The starting design was a 76-residue minibinder against meiotic nuclear division protein 1 homolog from Cyclorrhapha. Its long third helix lay along the target's C-terminal helical region, while the shorter helices and loops met the same region from the side. All structures here were modeled, so every effect on binding is a prediction, not a measurement.

Target: MSKRKSLSAEEKQIKLLELFHETNDVYQLKDLERIAPKEKGVVMQSVKGILQELVNNGLVQCEKISGSFYYWSFPSETLKKLQRELQEVEAKTCQLQKSIDAVQSKVQQTNNALDDHQTIETLTKEIQDLQEEKETLTKQEAKYRNDINYEEIKQKDHDAKKLLEAANRWTDNIYMIKTWCKRKFDKEERELNKAFGIPDDLDYVDTT

Starting binder: MTKKEKERKKMEEFVAKQMKYAEENPDKPLPPEDFEELDIDDEEVAMEEFKILIDFLYQKKLDDLKKYGIKYYGIN

Co-folded model of the target and the binder:
């Protein structure tokens, strides 16, 4: 049975995201088109579309640097998404518990007032169905909590932010030299960039 | 020594000082007061030596982006 070689769109997204997290590397589209078929079974023709979906979902970052687009996955963005999903599951679980309590109160009132077994059976089944749904959501909540190494991800995010700030500080230092030359020798910025070999797209990186 | 040779030596010492400062103090900007005190009239000398310093600073930016990528899948 060879049915496991076909990947759904969701499975392709998971596989491509795994590539980013396993390699700790930054890629251009061409790199991913070369590597992902071999390493993760994501066919070359699918890579661009799946990558764009991951970027649109916030799981992969895309940045233009020196005229080229680069892609990577921020663990902090993944953590933010997982935290939001956890909060949504927790809220739904809380709302279900309130519904269970309300139905249980109705069952108690019915039992006290009447011996209507059909009504009691209907409400009892509703309670059972709600409790099963709550148990499913509770297991999902526990899975999210167990799968998240929150402190390790937080430390990686902190360290990465410091490195981006350092990169921007180097850019500030370059601009200080250019400013000195503009003032001292009355040079235009374009002329200085050419003389110093500074790329026209030298810019700060987003640290937020 | 000619004036040009004196200014080149002065610029070489300035650039070396800035590179050493940057390696020892990666968390700080280069000191603006050192640049305010710098008095070099020879444009050719200044531009040649500043290119050396700028190449060094640009490589430091690339190195930090590469370290970022290793930690967080950043850029080489």

Binder Phe50, Ile54, Leu57 and Tyr58 covered a hydrophobic strip that included target Trp170, Ile174, Ile177 and Phe196. Binder Asp39, Asp41 and Glu43 formed salt bridges with target Lys184 and Lys187. Below, replaced residues always belong to the binder and their contact partners to the target.

## Variant 1: Ile54Arg + Asp64Arg + Tyr68Gly

Ile54 sat against Ile177, Phe196 and Ile198, Asp64 hydrogen-bonded to Trp170, and Tyr68 covered Trp72, Phe74, Ala160, Leu163 and Leu164. This variant was expected to be a much weaker binder. Arg54 held only Phe196, Arg64 traded the hydrogen bond for packing, and Gly68 made little contact. A charge in the hydrophobic strip and a helix-destabilizing glycine were both plausible causes.

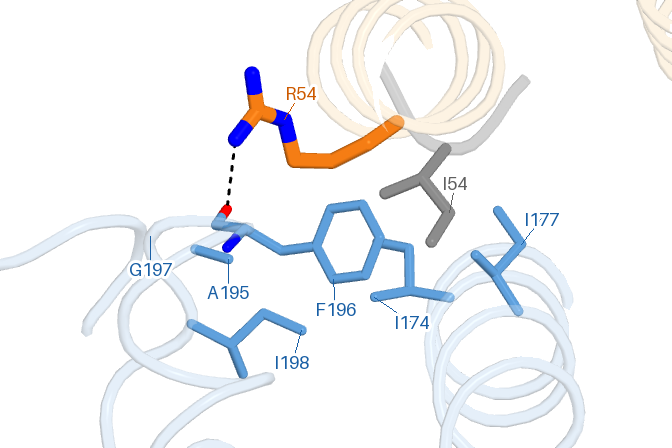
Ile54Arg near target Ile177, Phe196 and Ile198, with the old side chain gray, the new one orange and target residues blue. These views use one predicted model apiece and draw its polar contacts as dashes; a bond that most other predictions lack is treated as absent in the text.

## Variant 2: Lys61Glu + Lys71Arg + Ile75Asn

Lys61 touched Ala167, Trp170 and Leu202 and hydrogen-bonded to Thr171 and the Asp203 backbone. Lys71 touched Asp159, and Ile75 had no lasting partner. The combination was predicted to be neutral. Glu61 lay against Ala166 and Trp170 without those hydrogen bonds, Arg71 grazed His158, and Asn75 stayed free. The pose shifted, and new packing elsewhere may have compensated.

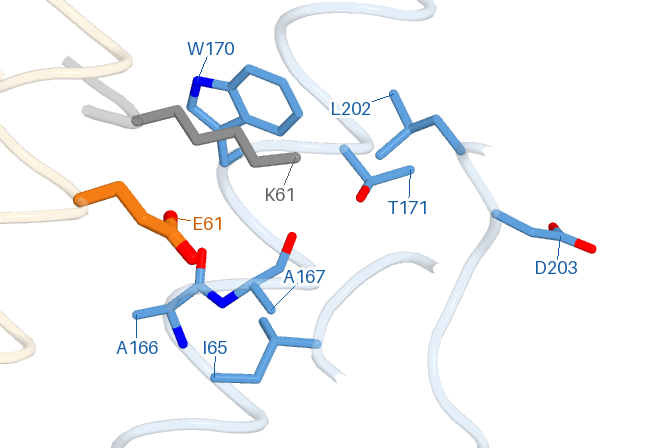
Lys61Glu with target Trp170, Thr171, Leu202 and Asp203.

## Variant 3: Pro26Ile + Asp64Ser

The backbone of Pro26 hydrogen-bonded to Arg169, and Asp64 to Trp170. Predicted binding hardly changed. Ile26 rested on Trp170 instead, while Ser64 touched Ala167 and kept the Trp170 bond. A small, uncharged acceptor apparently sufficed for the indole NH.

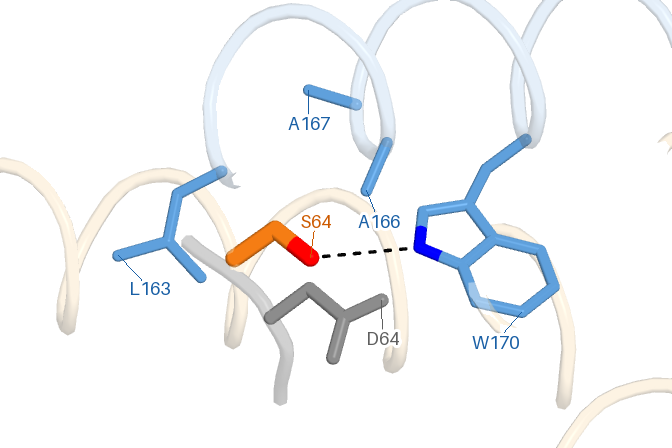
Asp64Ser beside target Ala167 and Trp170.

## Variant 4: Asn76Tyr

Asn76, the binder's last residue, had no stable contact. The replacement was predicted to be neutral. Tyrosine found no partner either, probably because the chain end was too mobile to seat a ring.

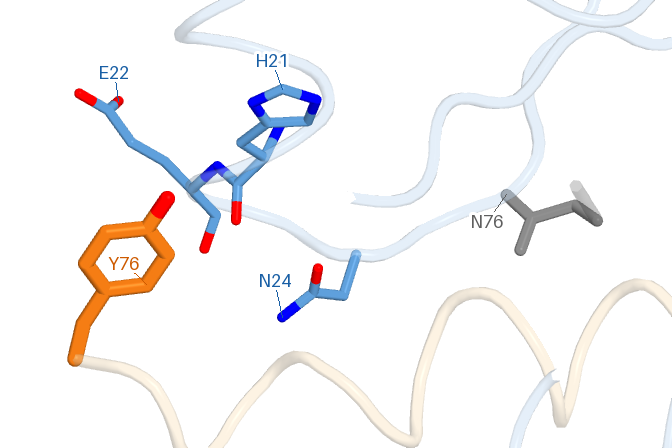
Asn76Tyr near target His21, Glu22 and Asn24, with the old binder overlaid on the new pose.

## Variant 5: Leu65Ile + Lys71Glu

Leu65 packed against Ala167, and Lys71 against Asp159. The pair was predicted to bind more weakly. Ile65 touched Trp72 instead, binder Lys61 lost target Leu202, and Glu71 reached Leu163 but brought a negative charge close to Asp159. Either repulsion or the fit of a beta-branched side chain could have been responsible.

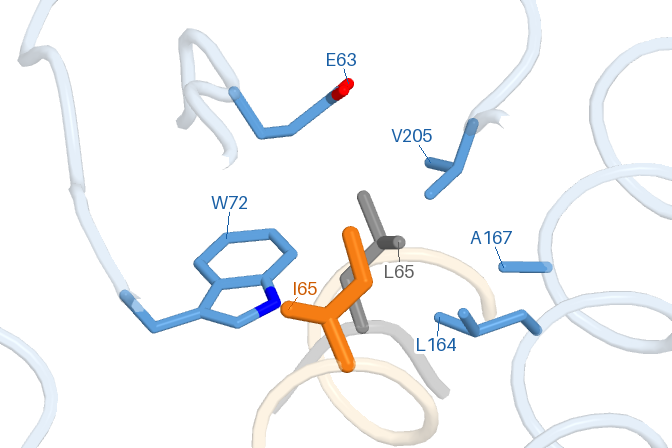
Leu65Ile with target Trp72, Leu164, Ala167 and Val205.

## Variant 6: Lys51Glu + Lys60Arg

Lys51 lay on Phe196 and hydrogen-bonded to its backbone, while Lys60 lay on Trp170. A weaker binder was expected. Both new residues kept the packing, but the hydrogen bond disappeared. Glutamate cannot donate to a backbone carbonyl, a likely cost, although Arg60 may also have contributed.

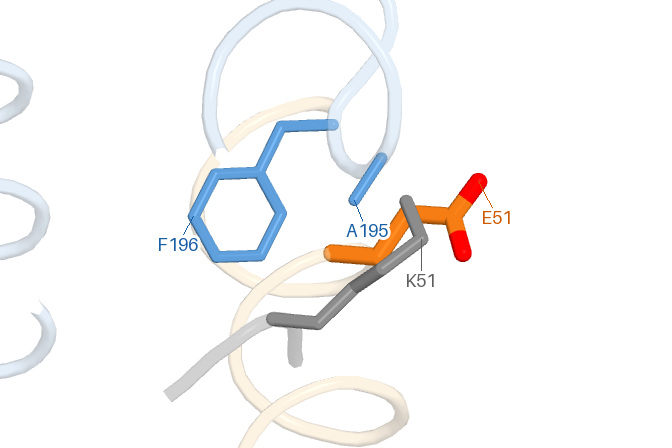
Lys51Glu next to target Ala195 and Phe196.

## Variant 7: Lys66Leu

Lys66, on the third helix, made no persistent contact. The variant was predicted to bind more tightly and became the parent sequence. Leu66 did not engage the target either, and binder Tyr68 lost target Phe74, so contacts did not explain the gain. Leucine may have stabilized the binder itself.

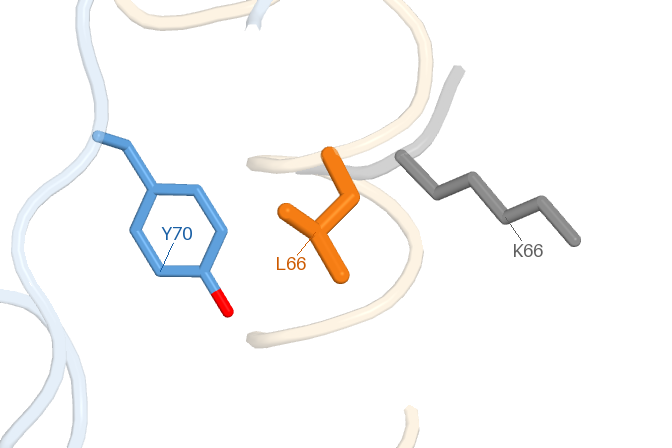
Lys66Leu with target Tyr70.

## Variant 8: Phe35Ala + Lys61Met

Phe35, on the second helix, covered Met176, Ile177 and Trp180, and Lys61 bonded to Thr171 and Asp203. The pair was predicted to be strongly deleterious, leaving the Lys66Leu parent in place. Ala35 retained only a backbone hydrogen bond to Trp180, Met61 kept its packing but no hydrogen bonds, and binder Asp39 lost its salt bridge. Since variant 2 had tolerated losing the Lys61 bonds, the missing ring was the likelier cause, though it was never tested alone.

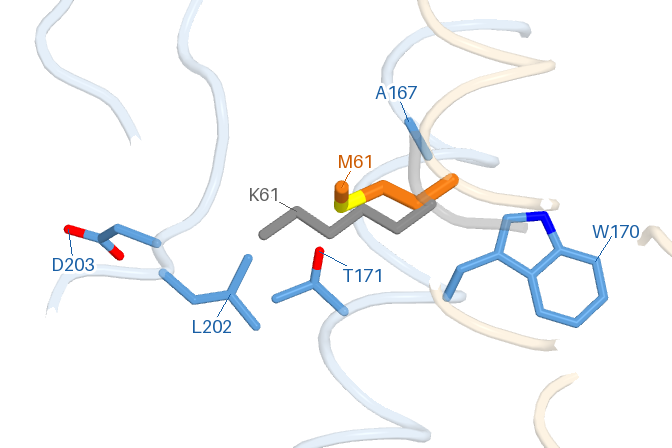
Lys61Met among target Ala167, Trp170, Thr171, Leu202 and Asp203.

## Variant 9: Met47Ile

Met47 reached both Leu192 and Phe196. The replacement was predicted to be deleterious. Ile47 touched only Phe196, and binder Ile54 lost target Ile198. In this background, the shorter, branched side chain seemed to fill the site less well.

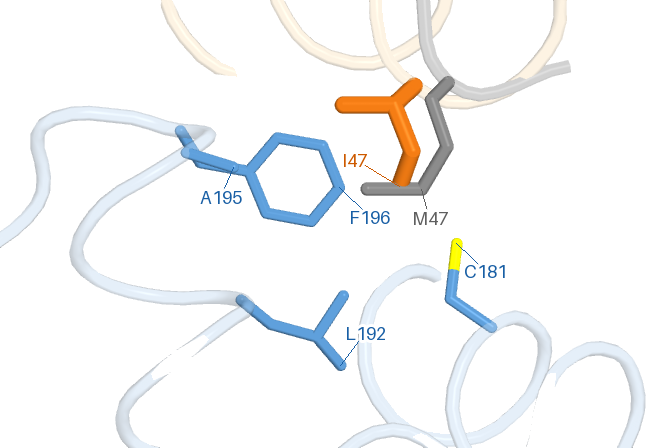
Met47Ile facing target Leu192 and Phe196.

## Variant 10: Asp27Ser + Gly74Ala

Asp27 only brushed Arg169, and Gly74 in the tail had no regular partner. This variant was predicted to bind far more weakly. Ser27 remained marginal, while Ala74 gained packing on target Phe74 and a backbone hydrogen bond with Ser76. Binder Pro32 lost target Met176, but the contacts hardly accounted for so large a drop. Loop geometry or the lost charge near Arg169 may have mattered.

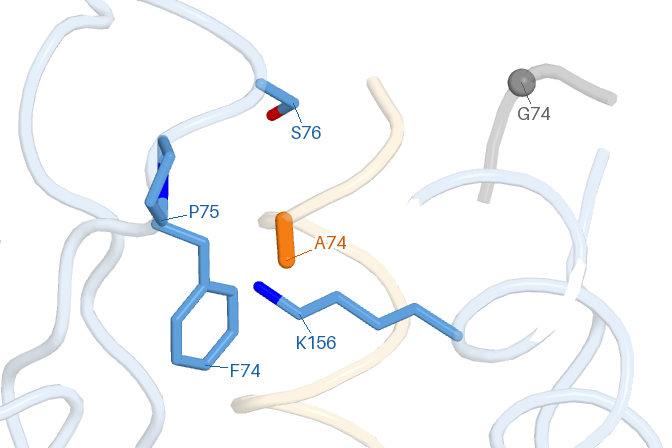
Gly74Ala near target Phe74, Pro75 and Ser76, with the old binder overlaid on the new pose.

## Variant 11: Phe50Val

Phe50 sat among Ile177, Trp180, Cys181 and Phe196. The variant was expected to bind about as well as the parent sequence. Val50 kept Cys181 and Phe196. The neighboring binder loop gave up its salt bridges to target Lys184, but its Ile40 now packed against Trp180 and made a backbone hydrogen bond to Lys184, perhaps making up for the ring.

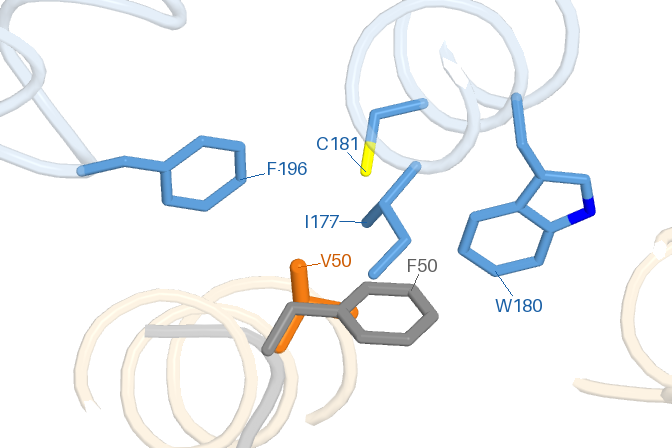
Phe50Val with target Ile177, Trp180, Cys181 and Phe196.

## Variant 12: Ala22Gln

Ala22, on the first helix, rested against Trp170. A much weaker binder was expected. Gln22 kept that contact and added a hydrogen bond to Asn173, so lost contacts were not the explanation. Burying a polar amide beside the indole may have cost more than the bond returned.

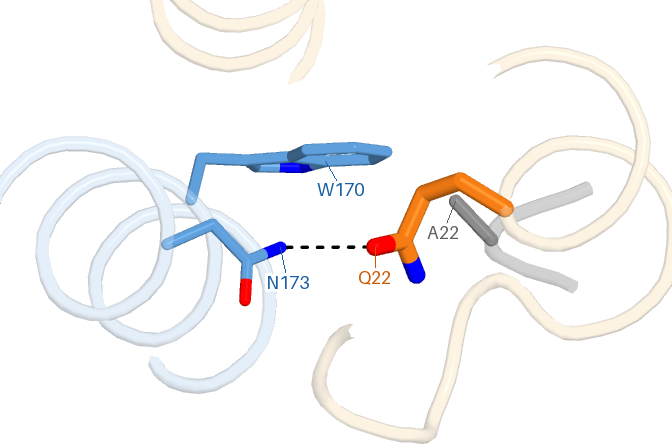
Ala22Gln beside target Trp170 and Asn173.

## Variant 13: Ala22Lys + Asp41Ser + Phe50Ala

Ala22 touched Trp170, Asp41 paired with Lys184, and Phe50 filled the patch between Trp180 and Phe196. Together the replacements were predicted to be highly deleterious. Lys22 still met Trp170, Ser41 just grazed Phe185, and Ala50 held only Phe196. The Lys184 salt bridges were gone, but variant 11 had tolerated that, making the polar residue at 22 and the underfilled site at 50 the likelier causes.

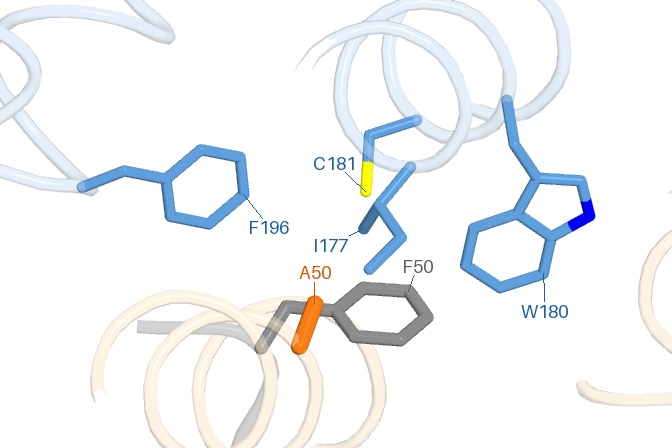
Phe50Ala with target Ile177, Trp180, Cys181 and Phe196.

## Variant 14: Pro29Ser + Lys71Leu

In the current parent sequence, Pro29 only skimmed Arg169 and Asn173, and Lys71 had no consistent contact. The pair was predicted to be neutral. Ser29 settled against Arg169 and Leu71 remained unengaged, consistent with both positions being peripheral.

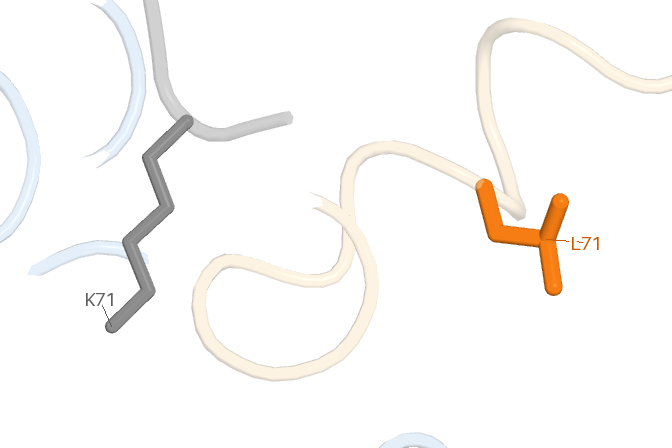
Lys71Leu, with the old binder overlaid on the new pose and no target residue close enough to draw.

## Variant 15: Leu62Glu + Tyr68Ala

Leu62 had no steady partner, and Tyr68 by now touched only Leu163. This variant was expected to be a stronger binder and became the parent sequence, retaining Leu66. Ala68 packed against both Leu163 and Leu164, while Glu62 stayed off the target. Unlike the glycine in variant 1, alanine favors a helix and offers a methyl group for close packing. Glutamate may also have suited position 62 better, and the two effects were not separated.

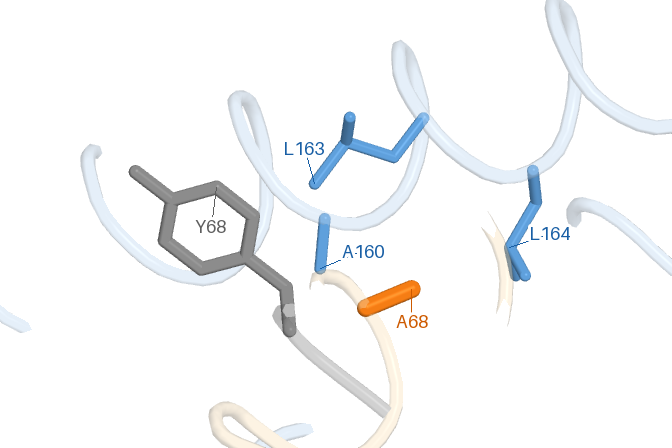
Tyr68Ala against target Ala160, Leu163 and Leu164.

## Variant 16: Leu57Ile + Tyr72Ser

Leu57 contacted Trp170, Asn173 and Ile174, and Tyr72 leaned on Ser76. Binding was predicted to be essentially unchanged. Ile57 kept the same partners, while Ser72 made only glancing contact around target Trp72. Either aliphatic isomer appeared to serve at 57, and the ring at 72 seemed dispensable.

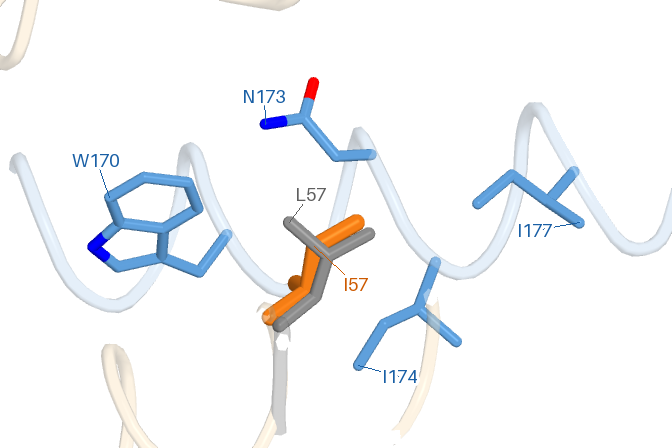
Leu57Ile with target Trp170, Asn173 and Ile174.

## Variant 17: Ala22Leu + Pro29Asn + Met47Ile

Ala22 touched Trp170, Pro29 lay loosely by Arg169 and Asn173, and Met47 spanned Leu192 and Phe196. The combination was predicted to bind more tightly and was carried forward. Leu22 packed against Trp170, Asn29 hydrogen-bonded to Asp172, and Ile47 again kept only Phe196. Binder Leu30, Phe35 and Tyr58 gained contacts with target Met176, Trp180 and Ile198, respectively. Because Met47Ile alone had been predicted to be deleterious, the benefit probably came from Leu22, Asn29 or both. Leucine's contrast with glutamine and lysine suggested that polarity mattered more than size at 22.

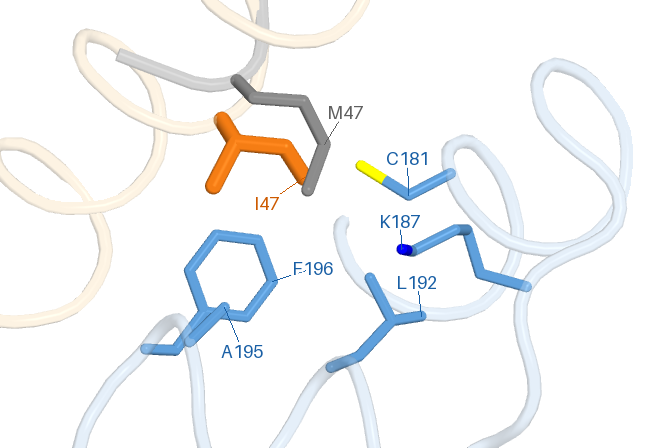
Met47Ile with target Cys181, Leu192 and Phe196.

## The final design and the target's preferences

The best design was variant 17, carrying Ala22Leu + Pro29Asn + Met47Ile + Leu62Glu + Lys66Leu + Tyr68Ala. It was expected to be a much stronger binder than the start, and its interface was modeled with confidence.

Final binder: MTKKEKERKKMEEFVAKQMKYLEENPDKNLPPEDFEELDIDDEEVAIEEFKILIDFLYQKKEDDLLKAGIKYYGIN

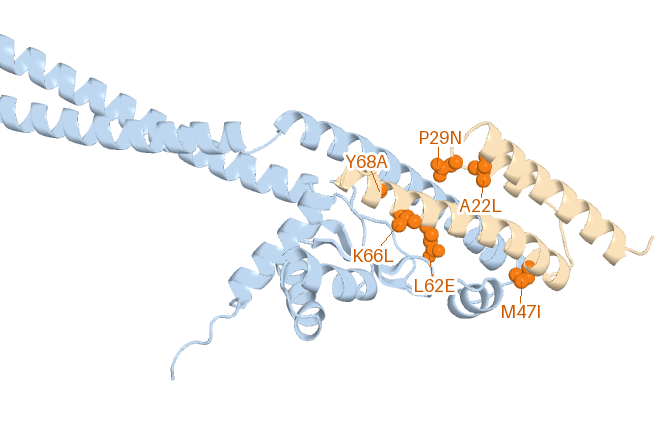
The final complex, with the target pale blue, the binder pale orange and side chains that differ from the start as orange spheres.

The predictions favored hydrophobic cover along the target strip from Trp170 to Phe196, supplied by binder positions 35, 47, 50, 54, 57 and 58. Valine was tolerated at 50 and isoleucine at 57, while methionine beat isoleucine at 47 in the only isolated comparison. Target Trp170 was best served by a nonpolar residue at 22 and a hydrogen-bond acceptor at 64, and alanine suited 68, facing target Leu163 and Leu164.

Around that core, the favored design kept lysines at 51 and 61, asparagine at 29 toward target Asp172, and acidic residues facing target Arg169, Lys184 and Lys187, although several of these polar contacts could be traded away. Leu66 helped without touching the target.

The predictions argued most directly against glutamine at 22. From combined replacements, they also cautioned against lysine at 22, arginine at 54, alanine at 35 or 50, glycine at 68, glutamate at 51 or 71, and Asp27Ser + Gly74Ala.